Scientist: The target is a DUF2087 domain-containing protein from Collinsella, possibly just one domain of it: MNDDIAHIDAEFRRRFTDETGRVATIPRKDVYRQALLRYATSRFEENRTYTEQEVNFILLDIVDDHAWLRRMLVDLGYLERSNDGRAYRRVPA

The starting binder is this nanobody: QLQLVESGGGLVQAGGSMRLSCAASRNIDLFVVGWHRQAPGKQRELVAKIGVRGTKYADSVKGRFTISRDNTKNTVYLQMNSLKVEDTAVYYCAAIDSFRERDYWGQGTQVTVSS

Predicted structure:
């Protein structure tokens, strides 16, 4: 099971990231969309609280539409956002 | 197009348990799926939701209800324990595709908790 995810994530990095680690084209297949979300989440430390600006700065290294990616990560449970919207944390796997 | 069908509702004694099922017509791996309920004369409220990783529960059900998913069956469950009369409501399954910002709703299943 973990080997399958590792192979998918390696394929995602090979097909969808450029030499700087940016993702220019959002994958259409769900398996690679999940890999994108894991890839983005890996840029965040566990047990650390981030401001929205810090989250945006990290995600801008990956995609142009950082607000969309931030929303995806929160909606799908990879990040959690505080009720007042001022604090973000990585959700453990 | 996504169809959601709730099942498992019915009549149960206070203190009892019940499991609701929400079967989806296709893959829902990248959906946020939730259970909502509406009691007579009340507004619909979120009970529990499950994303790819995390879960969230209404304060009124924490410790008593558990949401889970079985992606091999495209099904989300709500295990309801220690049921109270105030849990009586129509329970709706809802799924949102966050990539497309589209939500889908089931028709609802009645849960009635008697004293």
């Amino acid at each position: 099971m973990n080997d399958d995810i590792a192979h998918i994530d390696a394929e995602f990095r090979r097909r969808f990231t450029d030499e700087t680690g940016r993702v220019a084209t959002i994958p259409r297949k769900d398996v690679y969309r999940q890999a994108l979300l894991r890839y983005a989440t890996s840029r965040f430390e566990e047990n650390r609280t981030y401001t929205e600006q810090e989250v945006n700065f990290i995600l801008l290294d990956i995609v142009d539409d950082h607000a969309w990616l931030r929303r995806m990560l929160v909606d799908l449970g990879y990040l959690e956002r505080s009720n007042d919207g001022r604090a973000y944390r990585r959700v453990p796997a | 197009q996504l169809q959601l069908v709730e099942s498992g509702g019915g009549l149960v004694q206070a203190g009892g348990s019940m499991r609701l099922s929400c079967a989806a017509s296709r893959n829902i791996d990248l959906f946020v799926v939730g259970w909502h309920r509406q009691a007579p004369g009340k507004q619909r409220e979120l009970v529990a939701k499950i994303g790819v990783r995390g879960t969230k529960y209404a304060d009124s059900v924490k410790g008593r209800f558990t949401i889970s998913r079985d992606n091999t069956k495209n099904t989300v469950y709500l295990q309801m324990n220690s049921l109270k009369v105030e849990d009586t409501a129509v329970y709706y399954c809802a799924a949102i595709d966050s990539f497309r910002e589209r939500d889908y709703w089931g028709q609802g299943t009645q849960v009635t908790v008697s004293s």

Where does it sit?

Colleague: Mostly against target helices, around Asp30 to Leu37 and Trp68 to Leu76, and on the loop residues Gly77, Tyr78 and Val91 to Ala93. All structures and binding effects here are computed predictions, not measurements. Numbering is sequential along each chain, with no antibody scheme.

Among the binder's three binding loops, CDR1 puts Leu30 against target Asp30, Arg33 and Gln34. CDR2 sets Val52 and Arg53 around target Leu76 and Tyr78. CDR3 rests Phe99 on target Arg33, Leu37, Trp68 and Met72, and pairs Glu101 with target Arg71.

Scientist: Each step mutates the running best binder. What does p.Arg53Val do to the starting design?

Colleague: It is predicted to destabilize the complex greatly. Arg53 lay against target Gly77, Tyr78, Val91 and Ala93 and hydrogen-bonded to the Val91 backbone. The valine variant has no reliable placement, so this design may depend on arginine's reach.

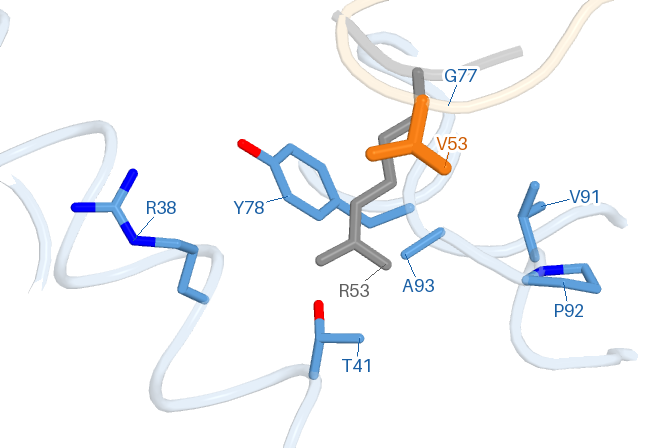
The p.Arg53Val site, with the old side chain gray, the new one orange, and target residues including Tyr78, Val91 and Ala93 blue. Each close-up shows one of several predicted models, with close polar atoms joined by dashes; the text goes by what most predictions agree on, which may be fewer bonds.

Scientist: And p.Gly51Phe, in the same loop?

Colleague: That is predicted to stabilize the complex, and it becomes the running best. Glycine only grazed target Leu76, whereas the ring covers Leu76 and Gly77, plausibly burying more nonpolar surface. Binder Ser98 also gains contact with Leu76, and binder Arg100 forms a salt bridge with target Asp30. In exchange, binder Val32 leaves target Asp75, and binder Arg53 loses its backbone hydrogen bond to Leu76.

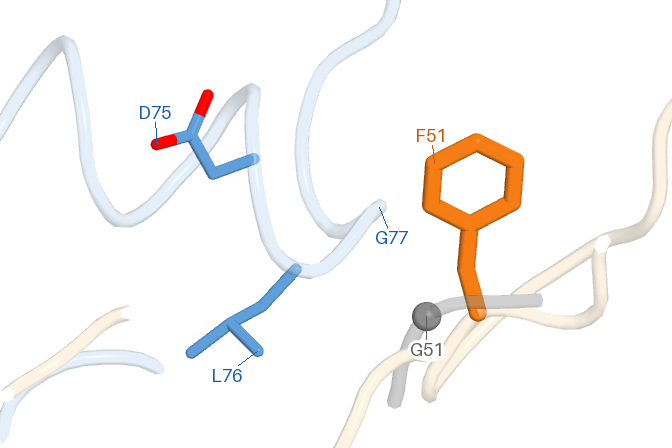
The mutation p.Gly51Phe beside target Asp75, Leu76 and Gly77.

Scientist: What about p.Phe99Asn in CDR3?

Colleague: Strong destabilization is predicted. Phe99 sat among target Arg33, Leu37, Trp68, Met72 and Leu76, a largely hydrophobic patch. Small, polar asparagine probably fills it poorly, and the binder's position becomes uncertain.

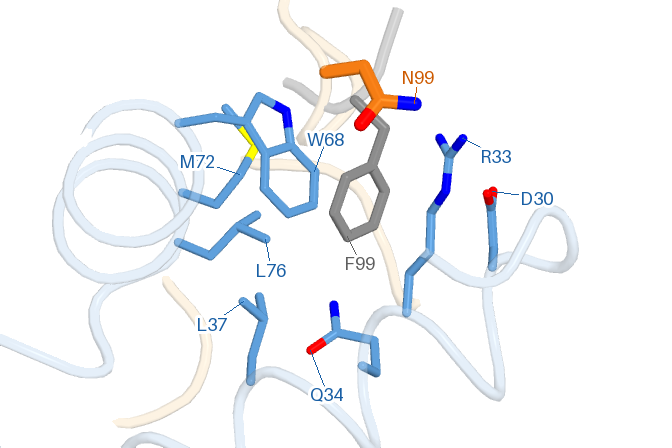
The mutation p.Phe99Asn, overlaid on the earlier pose, with target Leu37, Trp68 and Met72.

Scientist: How does p.Val52Tyr fare in CDR2?

Colleague: It is predicted to destabilize the complex severely. Valine touched target Leu76 and Tyr78 while its backbone hydrogen-bonded to that of Leu76. Tyrosine may be too bulky here, though there is no trustworthy structure to show a clash.

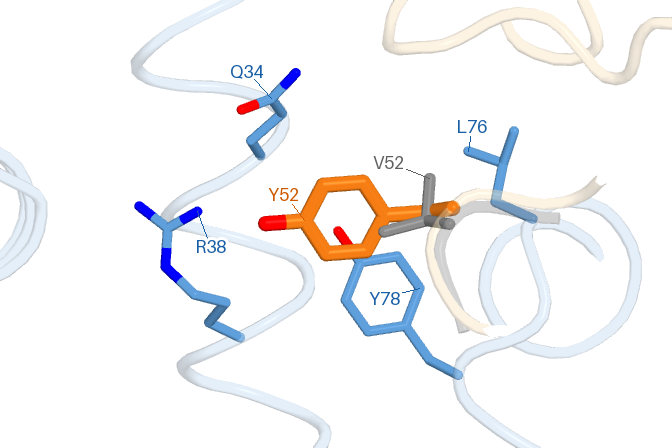
The mutation p.Val52Tyr near target Gln34, Leu76 and Tyr78.

Scientist: Next door, p.Arg53Tyr?

Colleague: The complex is predicted to be far less stable, with no dependable arrangement. A rigid ring perhaps cannot follow arginine's path along target Tyr78, Val91 and Ala93 or replace its hydrogen bond to Val91.

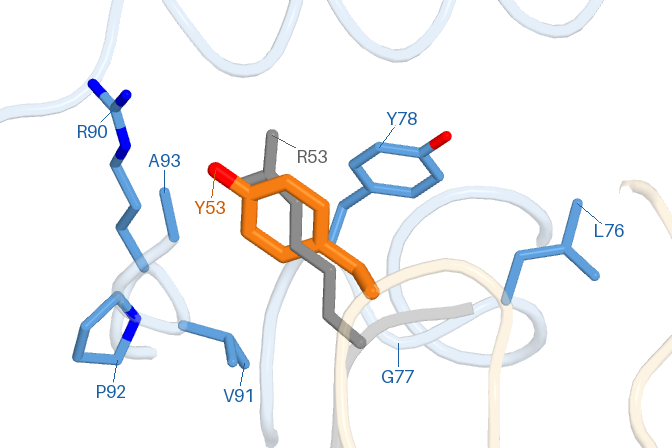
The mutation p.Arg53Tyr with target Tyr78, Arg90 and Val91.

Scientist: What if p.Phe51Tyr, p.Ser98Thr and p.Phe99Met come together?

Colleague: They are predicted to destabilize the complex greatly. All three original residues touched target Leu76, so an added hydroxyl, an added methyl and a lost ring might each disturb that packing. The new contacts are unresolved, and this step cannot apportion blame.

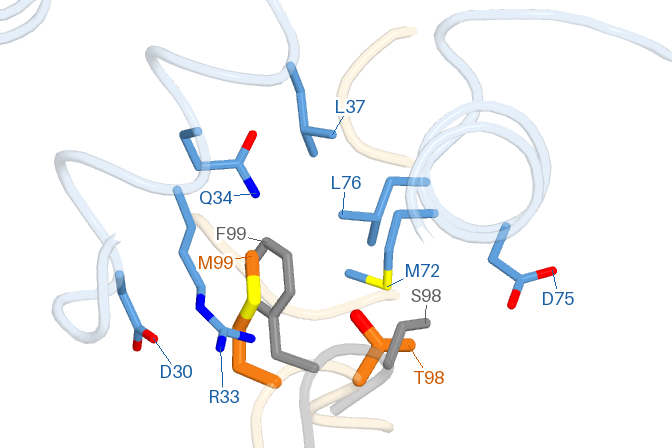
The mutations p.Phe99Met and p.Ser98Thr near target Met72, Asp75 and Leu76.

Scientist: Over in CDR1, what comes of p.Leu30Phe?

Colleague: It is predicted to stabilize the complex, and Phe30 joins Phe51 in the running best. The ring keeps leucine's contacts with target Asp30 and Gln34 and also reaches Val31. That extra hydrophobic contact is the likely benefit.

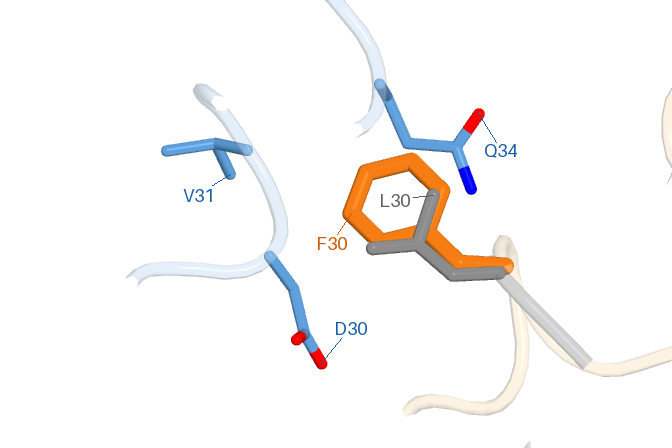
The mutation p.Leu30Phe against target Asp30, Val31 and Gln34.

Scientist: Then p.Phe30Ser with p.Ser98Thr and p.Phe99Ile?

Colleague: A large destabilization is predicted, and the binder cannot be placed with confidence. It gives up the rings facing target Val31 and the Trp68 patch, while adding a branch beside target Leu76. Lost aromatic packing is plausible, but no mutation is isolated.

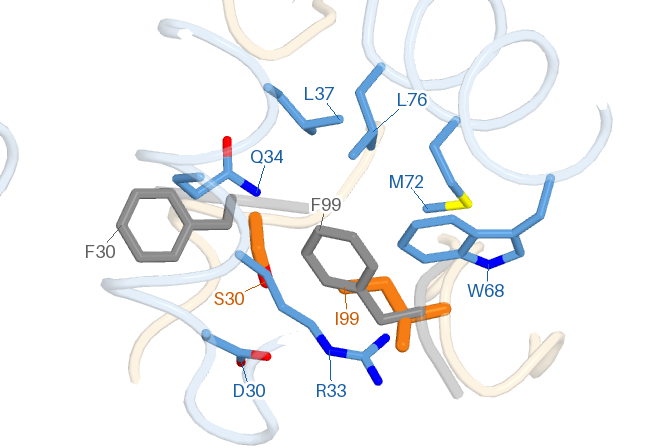
The mutations p.Phe99Ile and p.Phe30Ser with target Asp30, Gln34 and Trp68.

Scientist: What does p.Arg100Tyr do in CDR3?

Colleague: It is predicted to destabilize the complex sharply. Arginine formed a salt bridge with target Asp30, which neutral tyrosine cannot supply. No convincing pose emerges, suggesting that the charge pair helps position the loop.

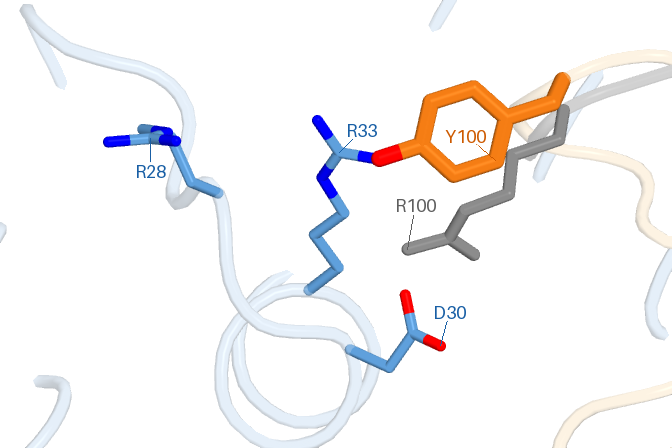
The mutation p.Arg100Tyr near target Arg28, Asp30 and Arg33.

Scientist: And p.Phe99Met by itself?

Colleague: Even alone, it is predicted to destabilize the complex greatly, leaving the pose in doubt. Methionine is hydrophobic but flexible, so the patch around target Leu37, Trp68 and Met72 seems to need a broad, flat shape too.

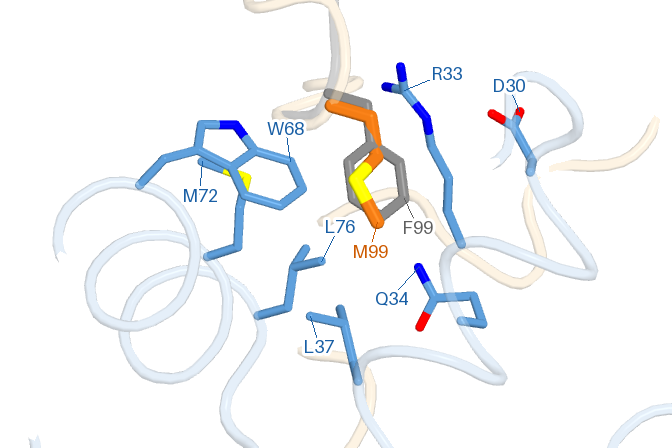
The mutation p.Phe99Met among target Leu37, Trp68 and Met72.

Scientist: How about combining p.Arg53Val, p.Phe99Glu and p.Arg100His?

Colleague: The prediction is a heavily destabilized complex with no settled geometry. This step removes the side chain that hydrogen-bonded to target Val91, brings a negative charge to the hydrophobic patch, and offers target Asp30 a mostly neutral histidine. Any of these could contribute.

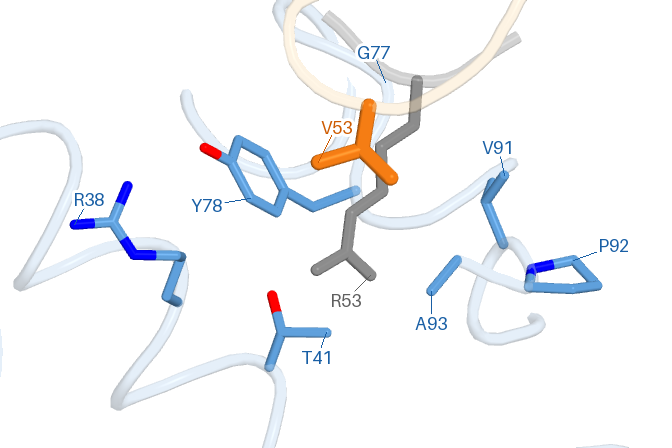
The p.Arg53Val part of this step, with target Tyr78, Val91 and Ala93.

Scientist: What happens with p.Phe99Val?

Colleague: Valine is predicted to destabilize the complex severely. Its contacts cannot be assigned, but it is probably too short to span from target Arg33 and Gln34 to Met72 and Leu76, as phenylalanine did.

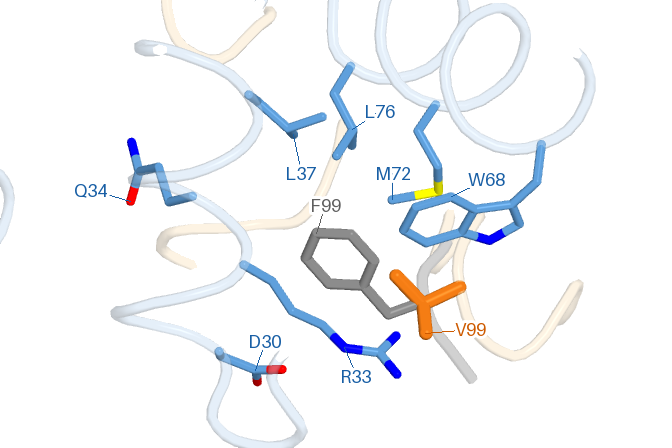
The mutation p.Phe99Val with target Arg33, Trp68, Met72 and Leu76.

Scientist: Back in CDR2, p.Val52Ala?

Colleague: That is predicted to destabilize the complex greatly. Alanine keeps the backbone hydrogen bond to target Leu76 and still touches Tyr78, but its packing against Leu76 is gone, as is that of binder Ser98. The hydrogen bond apparently cannot make up for uncovering that leucine.

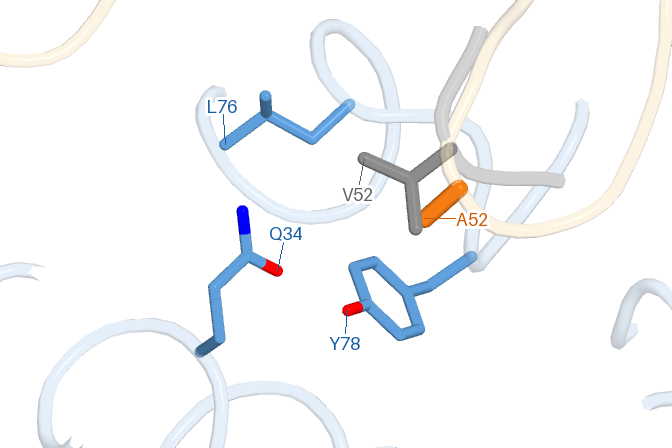
The mutation p.Val52Ala beside target Gln34, Leu76 and Tyr78.

Scientist: And p.Val52Met?

Colleague: Again, major destabilization is predicted, this time without a credible pose. With alanine smaller, and methionine and tyrosine larger, the space by target Leu76 and Tyr78 appears to suit valine's compact, branched shape.

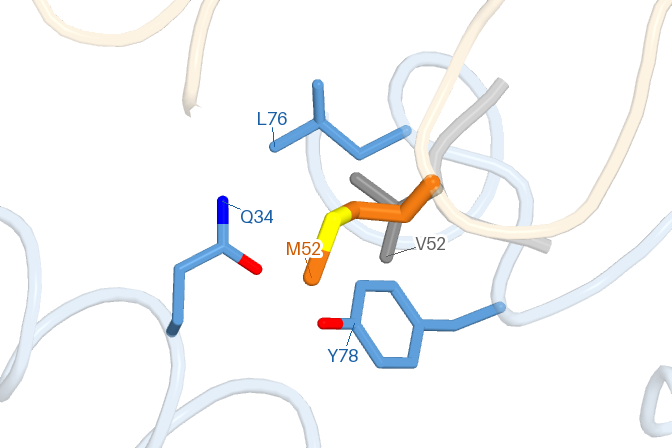
The mutation p.Val52Met facing target Leu76 and Tyr78.

Scientist: What is the effect of p.Arg53Asn?

Colleague: It is predicted to destabilize the complex, though less drastically. Asparagine stays against target Tyr78, hydrogen-bonds to the Gly77 backbone and restores the backbone bond with Leu76. Those gains seemingly fail to repay losing target Val91 and Ala93.

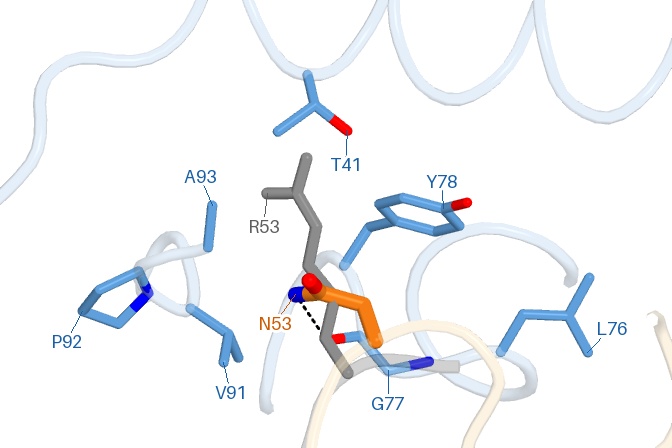
The mutation p.Arg53Asn near target Leu76, Gly77, Tyr78 and Val91.

Scientist: What about p.Arg53Val with p.Arg102Gln and p.Asp103Glu?

Colleague: This set is predicted to stabilize the complex, and all three enter the running best. Val53 keeps contact with target Tyr78 and Val91, regains the backbone bond with Leu76, and removes a positive charge near target Arg90. It gives up Ala93 and the hydrogen bond to Val91. Binder positions 102 and 103, in CDR3, have no consistent target contact before or after.

Valine fared badly in the first step, but the binder now has Phe30 and Phe51 as well as these two CDR3 changes. The contacts don't reveal which difference matters.

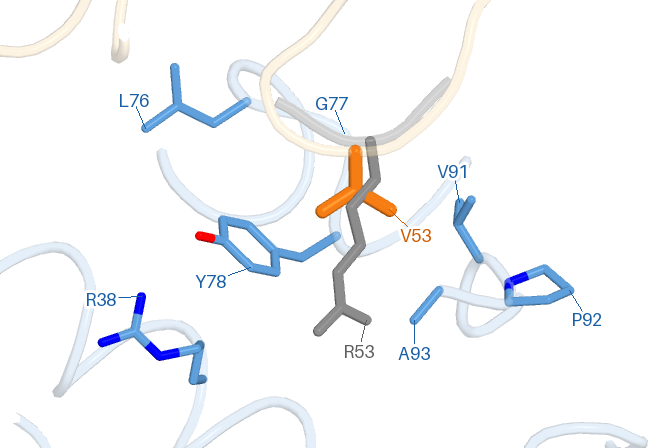
The p.Arg53Val part of this step, with target Leu76, Tyr78 and Val91.

Scientist: From there, p.Phe51Gly, p.Val53Arg and p.Arg100Tyr?

Colleague: Together they are predicted to destabilize the complex strongly, and its geometry is uncertain. The ring on target Leu76 and Gly77 disappears, target Asp30 loses its charged partner, and arginine may again approach target Arg90. Their separate costs are unknown here.

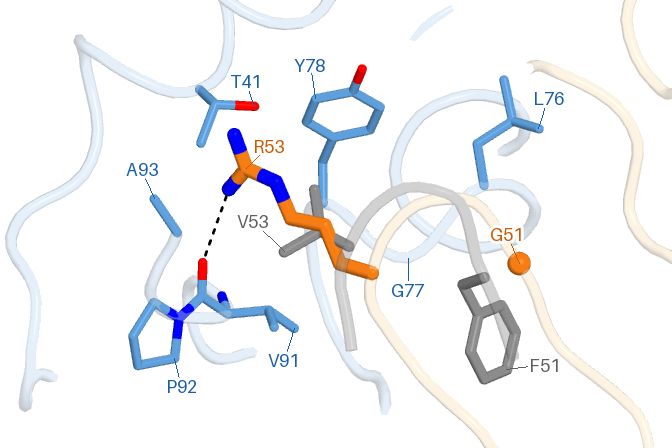
The mutations p.Val53Arg and p.Phe51Gly near target Leu76, Gly77 and Tyr78.

Scientist: How does p.Ser98Arg turn out in CDR3?

Colleague: Destabilization is predicted. Like serine, arginine touches target Leu76, and it adds packing and a salt bridge with Asp75, but binder Phe99 loses contact with target Asp30. Accommodating a long, charged side chain may cost more than the bridge returns.

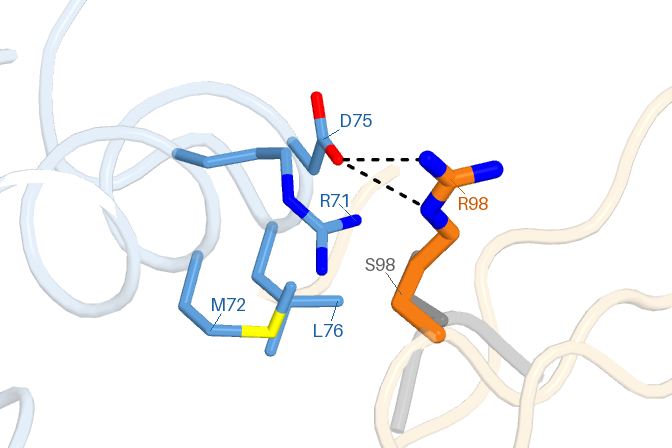
The mutation p.Ser98Arg beside target Arg71, Asp75 and Leu76.

Scientist: And p.Phe30Leu, restoring the starting residue?

Colleague: It is predicted to destabilize the complex greatly, so Phe30 stays. Leucine still meets target Asp30 and Gln34 but misses Val31, and binder Phe99 slips off target Asp30. This supports the earlier inference that the ring's reach matters.

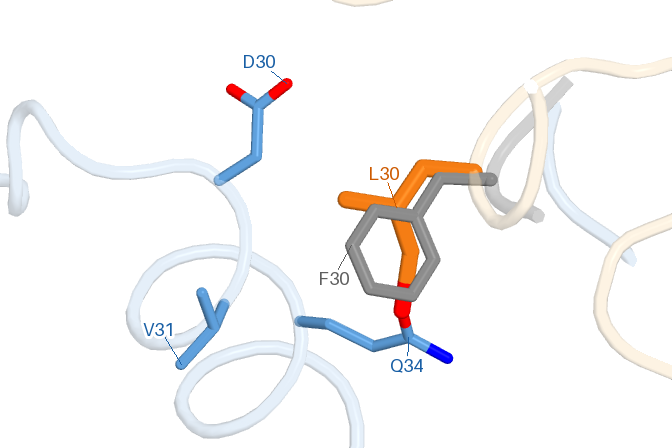
The mutation p.Phe30Leu against target Asp30, Val31 and Gln34.

Scientist: Which design is best overall?

Colleague: The one carrying p.Leu30Phe, p.Gly51Phe, p.Arg53Val, p.Arg102Gln and p.Asp103Glu. Its interface is confidently modelled, and its complex is predicted to be far more stable than the starting one. Its sequence is: QLQLVESGGGLVQAGGSMRLSCAASRNIDFFVVGWHRQAPGKQRELVAKIFVVGTKYADSVKGRFTISRDNTKNTVYLQMNSLKVEDTAVYYCAAIDSFREQEYWGQGTQVTVSS

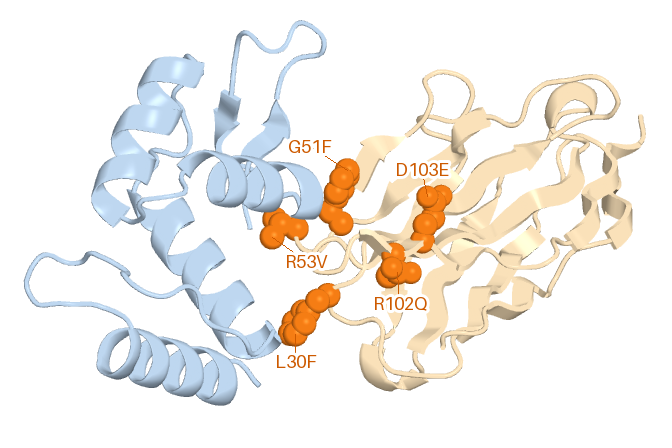
The whole final complex, with the target pale blue, the binder pale orange, and side chains that differ from the start as orange spheres.

Scientist: So what does this target want from a binder?

Colleague: The predictions favor closely fitted hydrophobic packing around target Leu76 and the neighboring helical surface. On the binder, that means Phe99 in the patch formed by target Leu37, Trp68 and Met72, Phe51 over target Leu76 and Gly77, and Phe30 reaching target Val31. Binder Val52 supplies compact packing and a backbone hydrogen bond to Leu76. Val53 does likewise beside target Tyr78 and Val91, though it is favored only alongside the other retained mutations. Around this core, the favored binder keeps a small Ser98 and salt bridges from Arg100 to target Asp30 and from Glu101 to target Arg71, although Glu101 is never varied.

The predictions argue against nonaromatic replacements at binder position 99, shrinking position 30, resizing position 52, and trading Arg100 for tyrosine. They also caution against adding polar bonds at the expense of existing packing, as with Asn53 or Arg98.